The target was the SCP2 domain-containing protein from Anaerolinea.

Target sequence: MQVQSEKFWRVEEIMQEPEKNQITQILLQAFQPEKAGGIKAVIQVELSGMNGGNYYLRIENGHLEGGEGRVEKPHLTLVSDMQTLMDILQKKSDPMNAFFQGRLQVKGDMGLAMKLIQVFKNPWS

Starting nanobody (VHH), numbered sequentially along the chain: EVQLVESGGGLVQAGGSLRLSCVASGITLGSGFIAWYRQPPGNERDWVATIMRDQTKYADSVKGRFTVSRDNAKNTLYLQMNSLEPEDTATYYCWDWDNDIWGQGTLVTVSS

The two are predicted to dock like this:
Amino acid sequence: MQVQSEKFWRVEEIMQEPEKNQITQILLQAFQPEKAGGIKAVIQVELSGMNGGNYYLRIENGHLEGGEGRVEKPHLTLVSDMQTLMDILQKKSDPMNAFFQGRLQVKGDMGLAMKLIQVFKNPWS
Amino acid sequence: EVQLVESGGGLVQAGGSLRLSCVASGITLGSGFIAWYRQPPGNERDWVATIMRDQTKYADSVKGRFTVSRDNAKNTLYLQMNSLEPEDTATYYCWDWDNDIWGQGTLVTVSS
Repeated sequence: MQVQSEKFWRVEEIMQEPEKNQITQILLQAFQPEKAGGIKAVIQVELSGMNGGNYYLRIENGHLEGGEGRVEKPHLTLVSDMQTLMDILQKKSDPMNAFFQGRLQVKGDMGLAMKLIQVFKNPWS
Repeated sequence: EVQLVESGGGLVQAGGSLRLSCVASGITLGSGFIAWYRQPPGNERDWVATIMRDQTKYADSVKGRFTVSRDNAKNTLYLQMNSLEPEDTATYYCWDWDNDIWGQGTLVTVSS
């Protein structure tokens, strides 16, 4: 049960207090550490709609951590409604289709976003 | 056998042009997500351009100079590279997201 107010994190506070949530757990299972070499990034995930919210991911040294809240100065922000994200994670929707249709939006470093696609398991294979 | 094969690389003078091809076999490229990446000598592989259906996106460093296209009848992806600069020197790869396969790459060297 989550009753906390939305949190704003400074970069140095991120990943010191691991939090477990359904979104982070699904992404951890898809994460491929062997393909994450050299990536150091903080990603903001903004989800609208029913039961949406703000989440962050941190990748460093082949390690992925995540939590709830907003982060200051992320390298990349992913914007989606909750339904689109859940459809992707449940293999009901192609993330590349969602991206090109505008249902999944990318703000910030697009080159980093395109590297990150390779780091997570392709749900269609 | 599923395979992507890049070709068309070579040595070119700065300001010149090259057209790269990526021919697919064992799969149909169709309207799926496919992209060009490049790896400069001694550096990481960087994204260059993407096409899905009729939509294209480009890295800022190549925007206006490079054009990605495909010919579904030939099951081939193209990268037209114009106004080449020495910093475009790299091995160029195509990548098919749906099948998670890479080509072996084609070397482009741009001399000043």

Binding was never measured, and all structures and outcomes described here were computed predictions.

## Variant 1: Met52→Leu, Gln55→Ile and Asp100→Glu

Together, Met52→Leu and Gln55→Ile in CDR2 and Asp100→Glu in CDR3 were predicted to diminish binding sharply. In the starting nanobody, Met52 lay against the target's Met96, Asn97 and Phe100, Gln55 also touched Phe100, and Asp100 formed a salt bridge with the target's Lys35. The variant could not be placed reliably on the target, and no single replacement could be blamed. The starting sequence remained the working design.

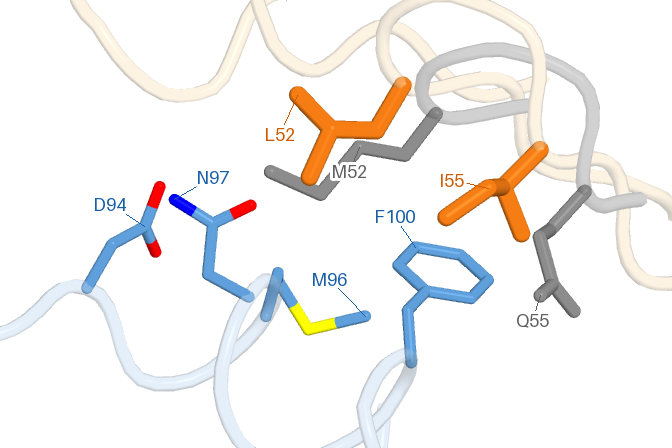
Met52→Leu and Gln55→Ile near the target's Asp94, Met96, Asn97 and Phe100, with old side chains in gray, new ones in orange and target residues in blue. Throughout, dashed lines are the polar contacts of just the one model drawn; the description keeps to bonds found in a majority of the models.

## Variant 2: Lys57→Phe

Lys57→Phe, in CDR2, came out far behind in the prediction and was discarded. The lysine had rested against the target's Phe99 and Phe100. Another aromatic ring might seem a natural partner for these, but no dependable binding arrangement emerged. A rigid ring may have been harder to accommodate than lysine's flexible chain.

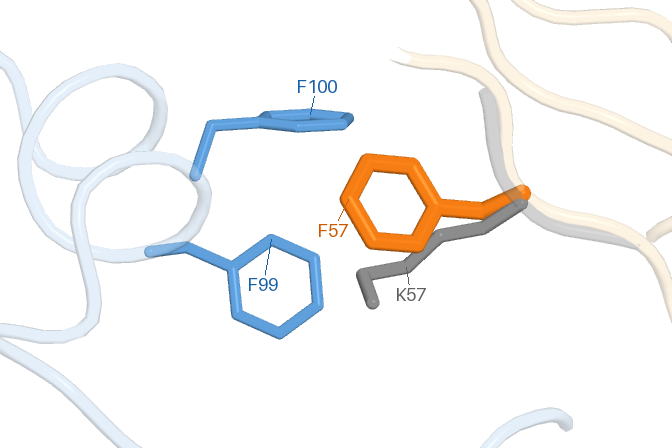
Lys57→Phe, laid onto the earlier design's pose, beside the target's Phe99 and Phe100.

## Variant 3: Trp97→Tyr

The CDR3 replacement Trp97→Tyr was predicted to boost binding. Tryptophan had touched the target's Pro95, Met96, Ile117 and C-terminal residues Asn122 to Trp124, with a backbone hydrogen bond to Asn122. Tyrosine kept Pro95 and Ile117 but gave up the others for the loop residues Lys91 and Asp94, which its smaller ring and polar tip may have suited.

Elsewhere, the binder's Phe33 and Thr50 left the target's Phe100 for Pro95 and Met96, respectively. The binder's Glu44 lost its salt bridge to Lys115 and met the target's Gly38. Tyr97 entered the working design.

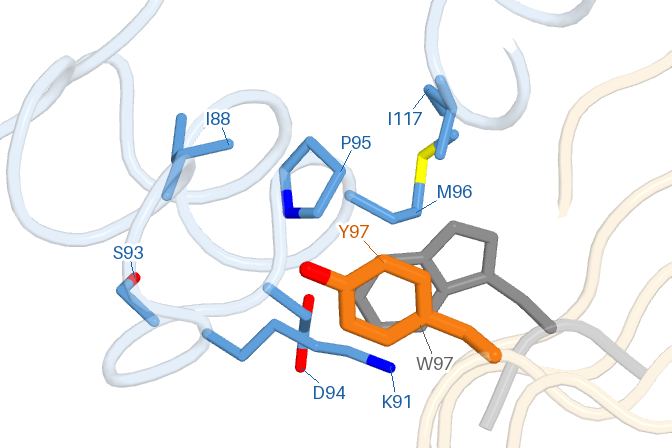
Trp97→Tyr among the target's Ile88, Lys91, Ser93, Asp94, Pro95, Met96 and Ile117.

## Variant 4: Asp98→His

Asp98→His, at the next CDR3 position, was predicted to destabilize the complex severely. The aspartate sat near the target's Asp94, so removing its charge might have been expected to relieve repulsion. Instead, the variant's position on the target became uncertain, leaving no contacts to explain the result. Asp98 stayed.

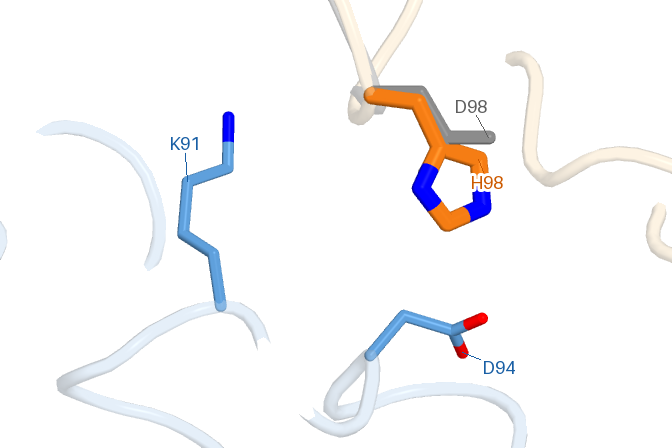
Asp98→His, superimposed on the earlier design's pose, with the target's Lys91 and Asp94.

## Variant 5: Gly30→Ser, Gln55→Arg and Lys57→Leu

Combining Gly30→Ser in CDR1 with Gln55→Arg and Lys57→Leu in CDR2 was predicted to stabilize the complex greatly. Position 30 made no lasting contact before or after, and Arg55 leaned on the target's Phe100 as glutamine had. Lys57, which by then touched the target's Phe99 and Met110, gave way to a leucine nestled against Met96, Phe99 and Phe100.

Leucine plausibly suited this hydrophobic helical patch, and arginine's flat, charged end can interact favorably with an aromatic ring. The credit could not be divided among the replacements, however, and all three were carried forward.

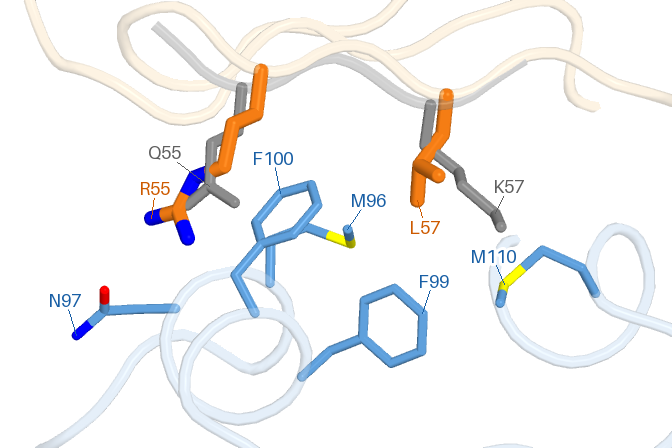
Lys57→Leu and Gln55→Arg with the target's Met96, Asn97, Phe99, Phe100 and Met110.

## Variant 6: Tyr97→His

With Tyr97→His, the design fell far behind in the prediction. Tyrosine had lain against the target's Lys91, Asp94, Pro95 and Ile117 and, in the working design, also made a backbone hydrogen bond to Lys91. Histidine merely grazed Pro95 and Ile117. The binder's Phe33, Glu44 and Leu57 also lost their respective contacts with Met114, Gly37 and Phe100. The smaller, more polar ring probably could not span the site, and Tyr97 was retained.

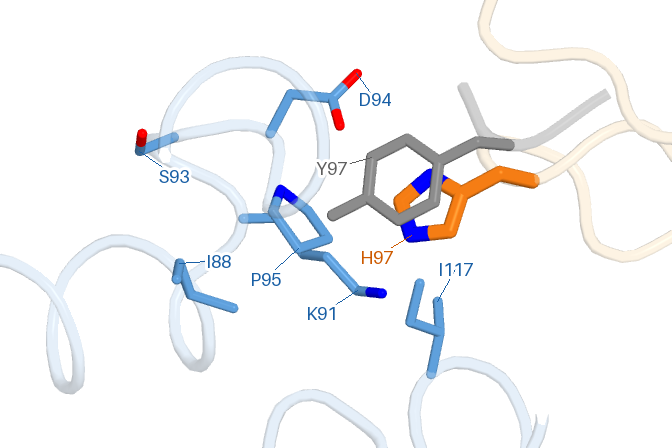
Tyr97→His with the target's Ile88, Lys91, Ser93, Asp94, Pro95 and Ile117.

## Variant 7: Asp98→Asn

A large drop in predicted binding followed Asp98→Asn. In the working design, the aspartate only brushed the target's Lys91, and asparagine made no consistent contact. Farther away, the binder's Thr50 and Leu57 lost the target's Met96, and Met52 lost Asp94. The slight contact at position 98 itself did not explain so large an effect. The replacement was dropped.

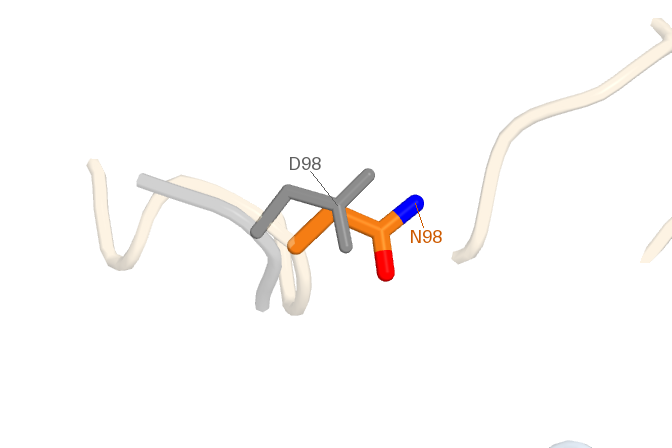
Asp98→Asn, with no target residue close enough to be drawn.

## Variant 8: Trp95→Gln

At the base of CDR3, Trp95→Gln was predicted to destabilize the complex markedly. The tryptophan had covered the target's helical residues Ile117 and Gln118, whereas glutamine scarcely reached Gln118. The binder's Thr50 gained contact with Met114, but Tyr37 no longer rested on Gln118 and Tyr97 lost its hold on Lys91. The broad ring appeared to support its neighbors as well as touch the target, and it was kept.

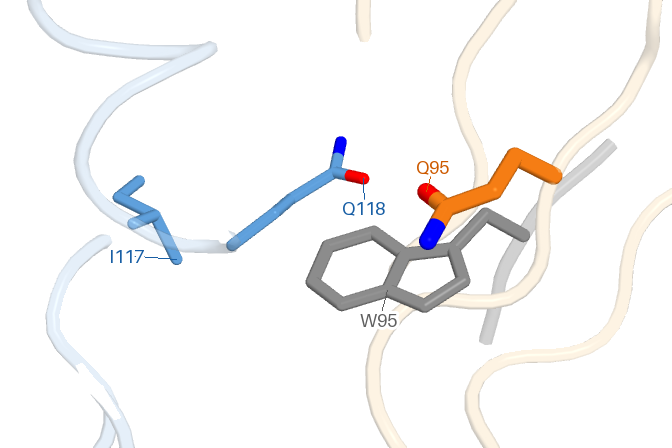
Trp95→Gln opposite the target's Ile117 and Gln118.

## Variant 9: Arg55→Met

Arg55→Met was predicted to diminish binding substantially. Both side chains lay against the target's Phe100, so the contacts did not account for the difference. One possibility was that arginine's charged end offered the ring an attraction that methionine could not match. The working design was unchanged.

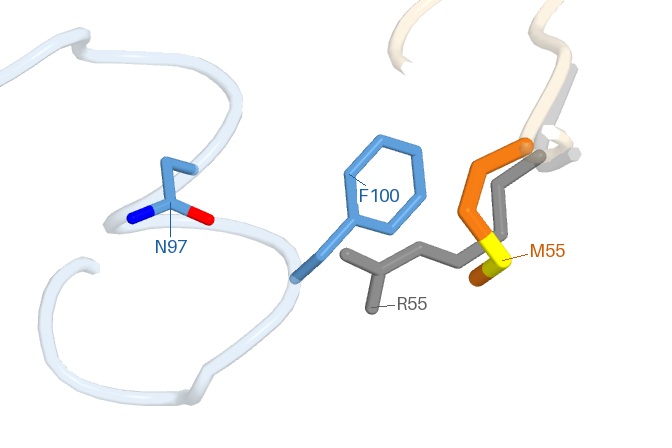
Arg55→Met near the target's Asn97 and Phe100.

## Variant 10: Arg55→Ile

The Arg55→Ile variant came out far behind in the prediction. Where arginine had met the target's Phe100, the short, branched isoleucine left the complex without a trustworthy structure. Taken with the methionine result, this suggested that hydrophobicity alone did not satisfy position 55, despite its aromatic partner. Arg55 remained.

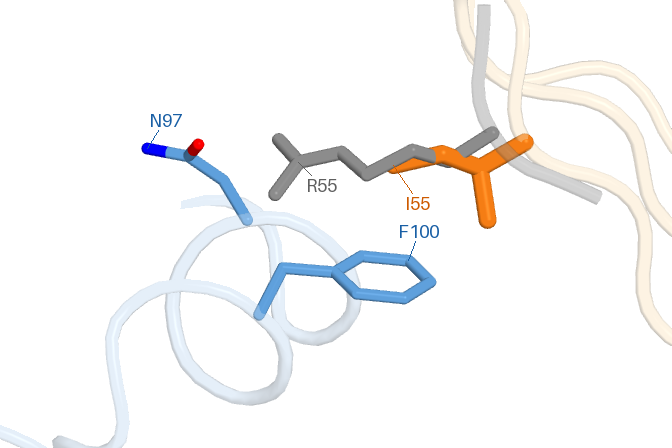
Arg55→Ile beside the target's Asn97 and Phe100.

## Variant 11: Trp95→Val

Replacing the tryptophan through Trp95→Val was predicted to weaken binding greatly. Valine lost the target's Ile117 and only skimmed Gln118. The binder's Tyr37 lost both its packing and its hydrogen bond with Gln118, and Phe33 came away from Met114.

New contacts did not compensate: the binder's Arg45 made a backbone hydrogen bond to Lys115, Tyr97 touched Gln118, and Asp100 hydrogen-bonded to it. A small nonpolar side chain apparently could not replace the ring's surface, so Trp95 stayed.

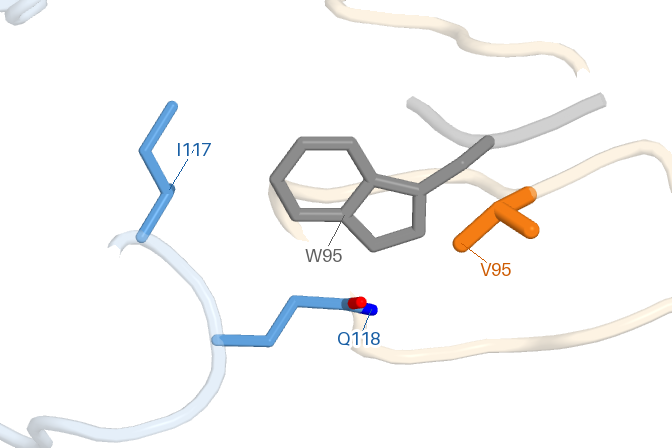
Trp95→Val with the target's Ile117 and Gln118.

## Variant 12: Trp95→Asp

Trp95→Asp was predicted to be strongly destabilizing to the complex. Without tryptophan against the target's Ile117 and Gln118, no credible docking was found. Burying a charge beside isoleucine would be costly, but the feature shared with glutamine and valine was the loss of a large aromatic surface, making that the likelier common cause. The variant was set aside.

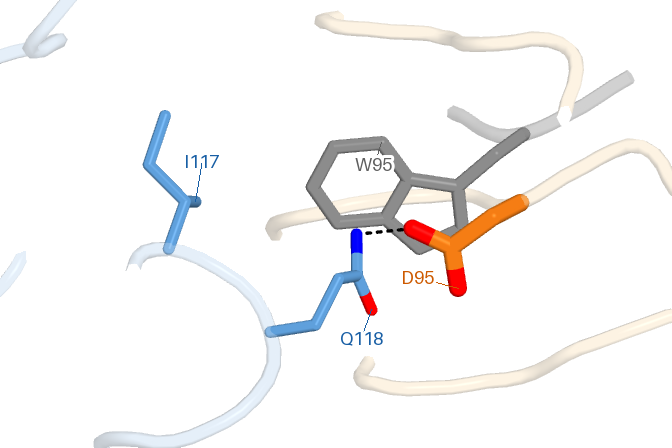
Trp95→Asp facing the target's Ile117 and Gln118.

## Variant 13: Leu57→Ser

Leu57→Ser put the design far behind in the prediction. Leucine had bridged the target's Met96, Phe99 and Phe100, while serine kept just a faint contact with Phe100. The binder's Glu44 also lost the target's Gly37. Serine was probably too small and polar to cover the patch. Alongside the earlier lysine and phenylalanine, it pointed to a preference for a medium-sized aliphatic side chain, and Leu57 was retained.

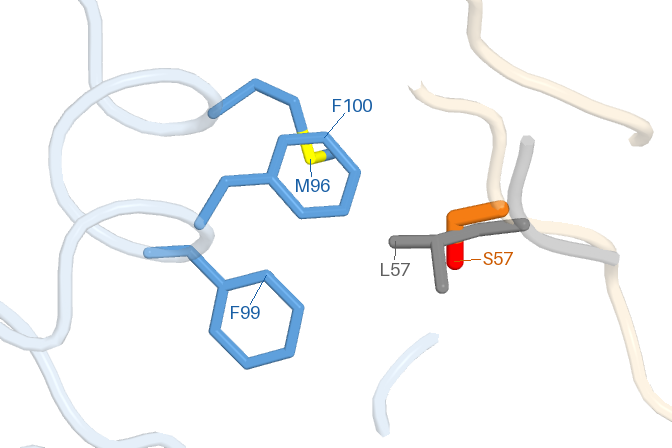
Leu57→Ser against the target's Met96, Phe99 and Phe100.

## Variant 14: Asp98→Leu

Predicted binding diminished steeply with Asp98→Leu. A glancing contact with the target's Lys91 was exchanged for an equally slight one with Asp94. The binder's Glu44, Thr50 and Leu57 lost Gly37, Met96 and Phe100, respectively. Leucine found little to bury itself against, and the distant losses hinted at a shift of the whole nanobody, although the cause was unclear. Asp98 was kept.

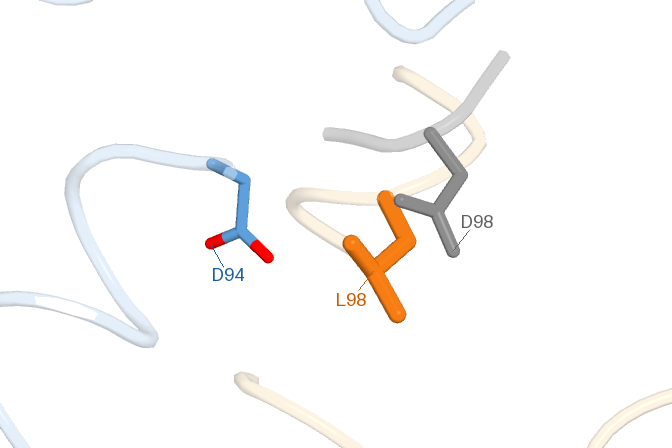
Asp98→Leu near the target's Asp94.

## Variant 15: Phe33→Leu

In CDR1, Phe33→Leu was predicted to destabilize the complex considerably. Phenylalanine had reached the target's Asp94, Pro95, Met96, Met114 and Ile117, of which leucine retained only Met96. The binder's Leu57 picked up Met110, but Tyr37 lost its packing against Gln118, Glu44 left Gly37, and Tyr97 lost its backbone hydrogen bond to Lys91. The ring seemed necessary to reach both target helices at once, and Phe33 stayed in the working design.

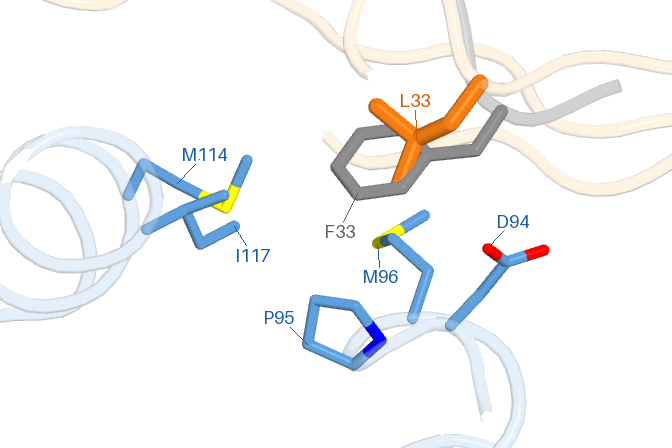
Phe33→Leu among the target's Asp94, Pro95, Met96, Met114 and Ile117.

## Variant 16: Met52→Tyr

Met52→Tyr, in CDR2, came out ahead in the prediction. Methionine had touched the target's Asp94, Met96 and Asn97. Tyrosine preserved these contacts, extended to Phe100 and added a hydrogen bond to Asn97. A nonpolar ring bearing a hydroxyl probably suited this mixture of hydrophobic and polar neighbors. Tyr52 joined the working design.

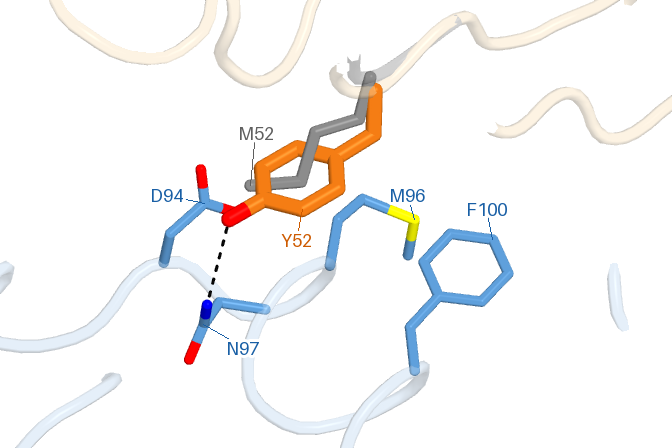
Met52→Tyr with the target's Asp94, Met96, Asn97 and Phe100.

## Variant 17: Asp98→Gln

Asp98→Gln left predicted binding essentially unchanged. The aspartate again lay near the target's like-charged Asp94, whereas glutamine made marginal contact with Lys91. This argued against a strict need for negative charge at position 98, although glutamine, unlike histidine, asparagine and leucine, was tested with Tyr52 present. With no clear gain, Asp98 remained.

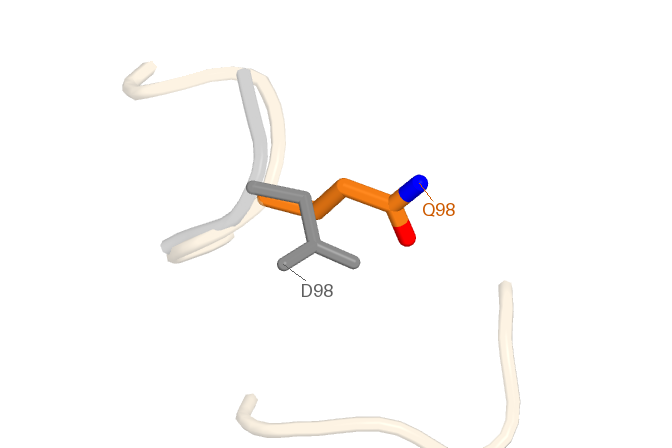
Asp98→Gln, with no target residue near enough to appear.

## What the predictions favored

The best design overall was variant 16, carrying Gly30→Ser, Met52→Tyr, Gln55→Arg, Lys57→Leu and Trp97→Tyr. It came out far ahead of the starting nanobody in the prediction, and its interface was modelled with confidence.

Final sequence: EVQLVESGGGLVQAGGSLRLSCVASGITLSSGFIAWYRQPPGNERDWVATIYRDRTLYADSVKGRFTVSRDNAKNTLYLQMNSLEPEDTATYYCWDYDNDIWGQGTLVTVSS

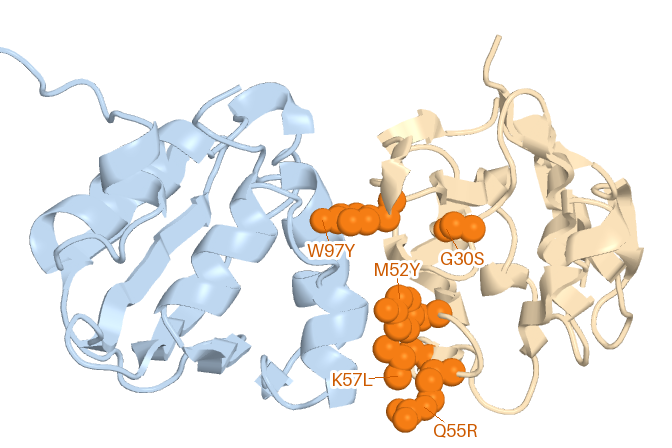
The whole final complex, with the target in pale blue, the binder in pale orange and the side chains that differ from the start as orange spheres.

The predictions favored aromatic side chains across the target's largely hydrophobic helical surface. The binder's Phe33 spanned the region from Pro95 and Met96 to Met114 and Ile117, and Trp95 covered Ile117 and Gln118. At binder position 97, tyrosine linked the Lys91 loop to Pro95 and Ile117, doing better than either the larger tryptophan or the smaller histidine.

Around the target's Met96, Asn97, Phe99 and Phe100, the predictions favored a different chemistry at each CDR2 position: an aromatic ring able to hydrogen-bond at 52, arginine at 55 and a medium-sized aliphatic side chain at 57. The binder's Thr50 added contact with Met96 and Met114.

Framework residues completed the modelled interface, though none was varied. The binder's Tyr37 hydrogen-bonded to Gln118 and the backbone of Met114, and Asp46 formed a salt bridge with Lys115. Trp47 lay against Met110, Gly111 and Met114, Trp102 against Gln118, and Glu44 against Gly37 and Gly38.

The changes to avoid, according to the predictions, were smaller side chains at binder positions 33 and 95, histidine at 97, methionine or isoleucine at 55, and serine or phenylalanine at 57. Position 98 was sensitive despite hardly touching the target, and only aspartate or glutamine fared well there. Hydrophobicity alone was not enough, as the predictions favored side chains whose size and polarity matched each local patch.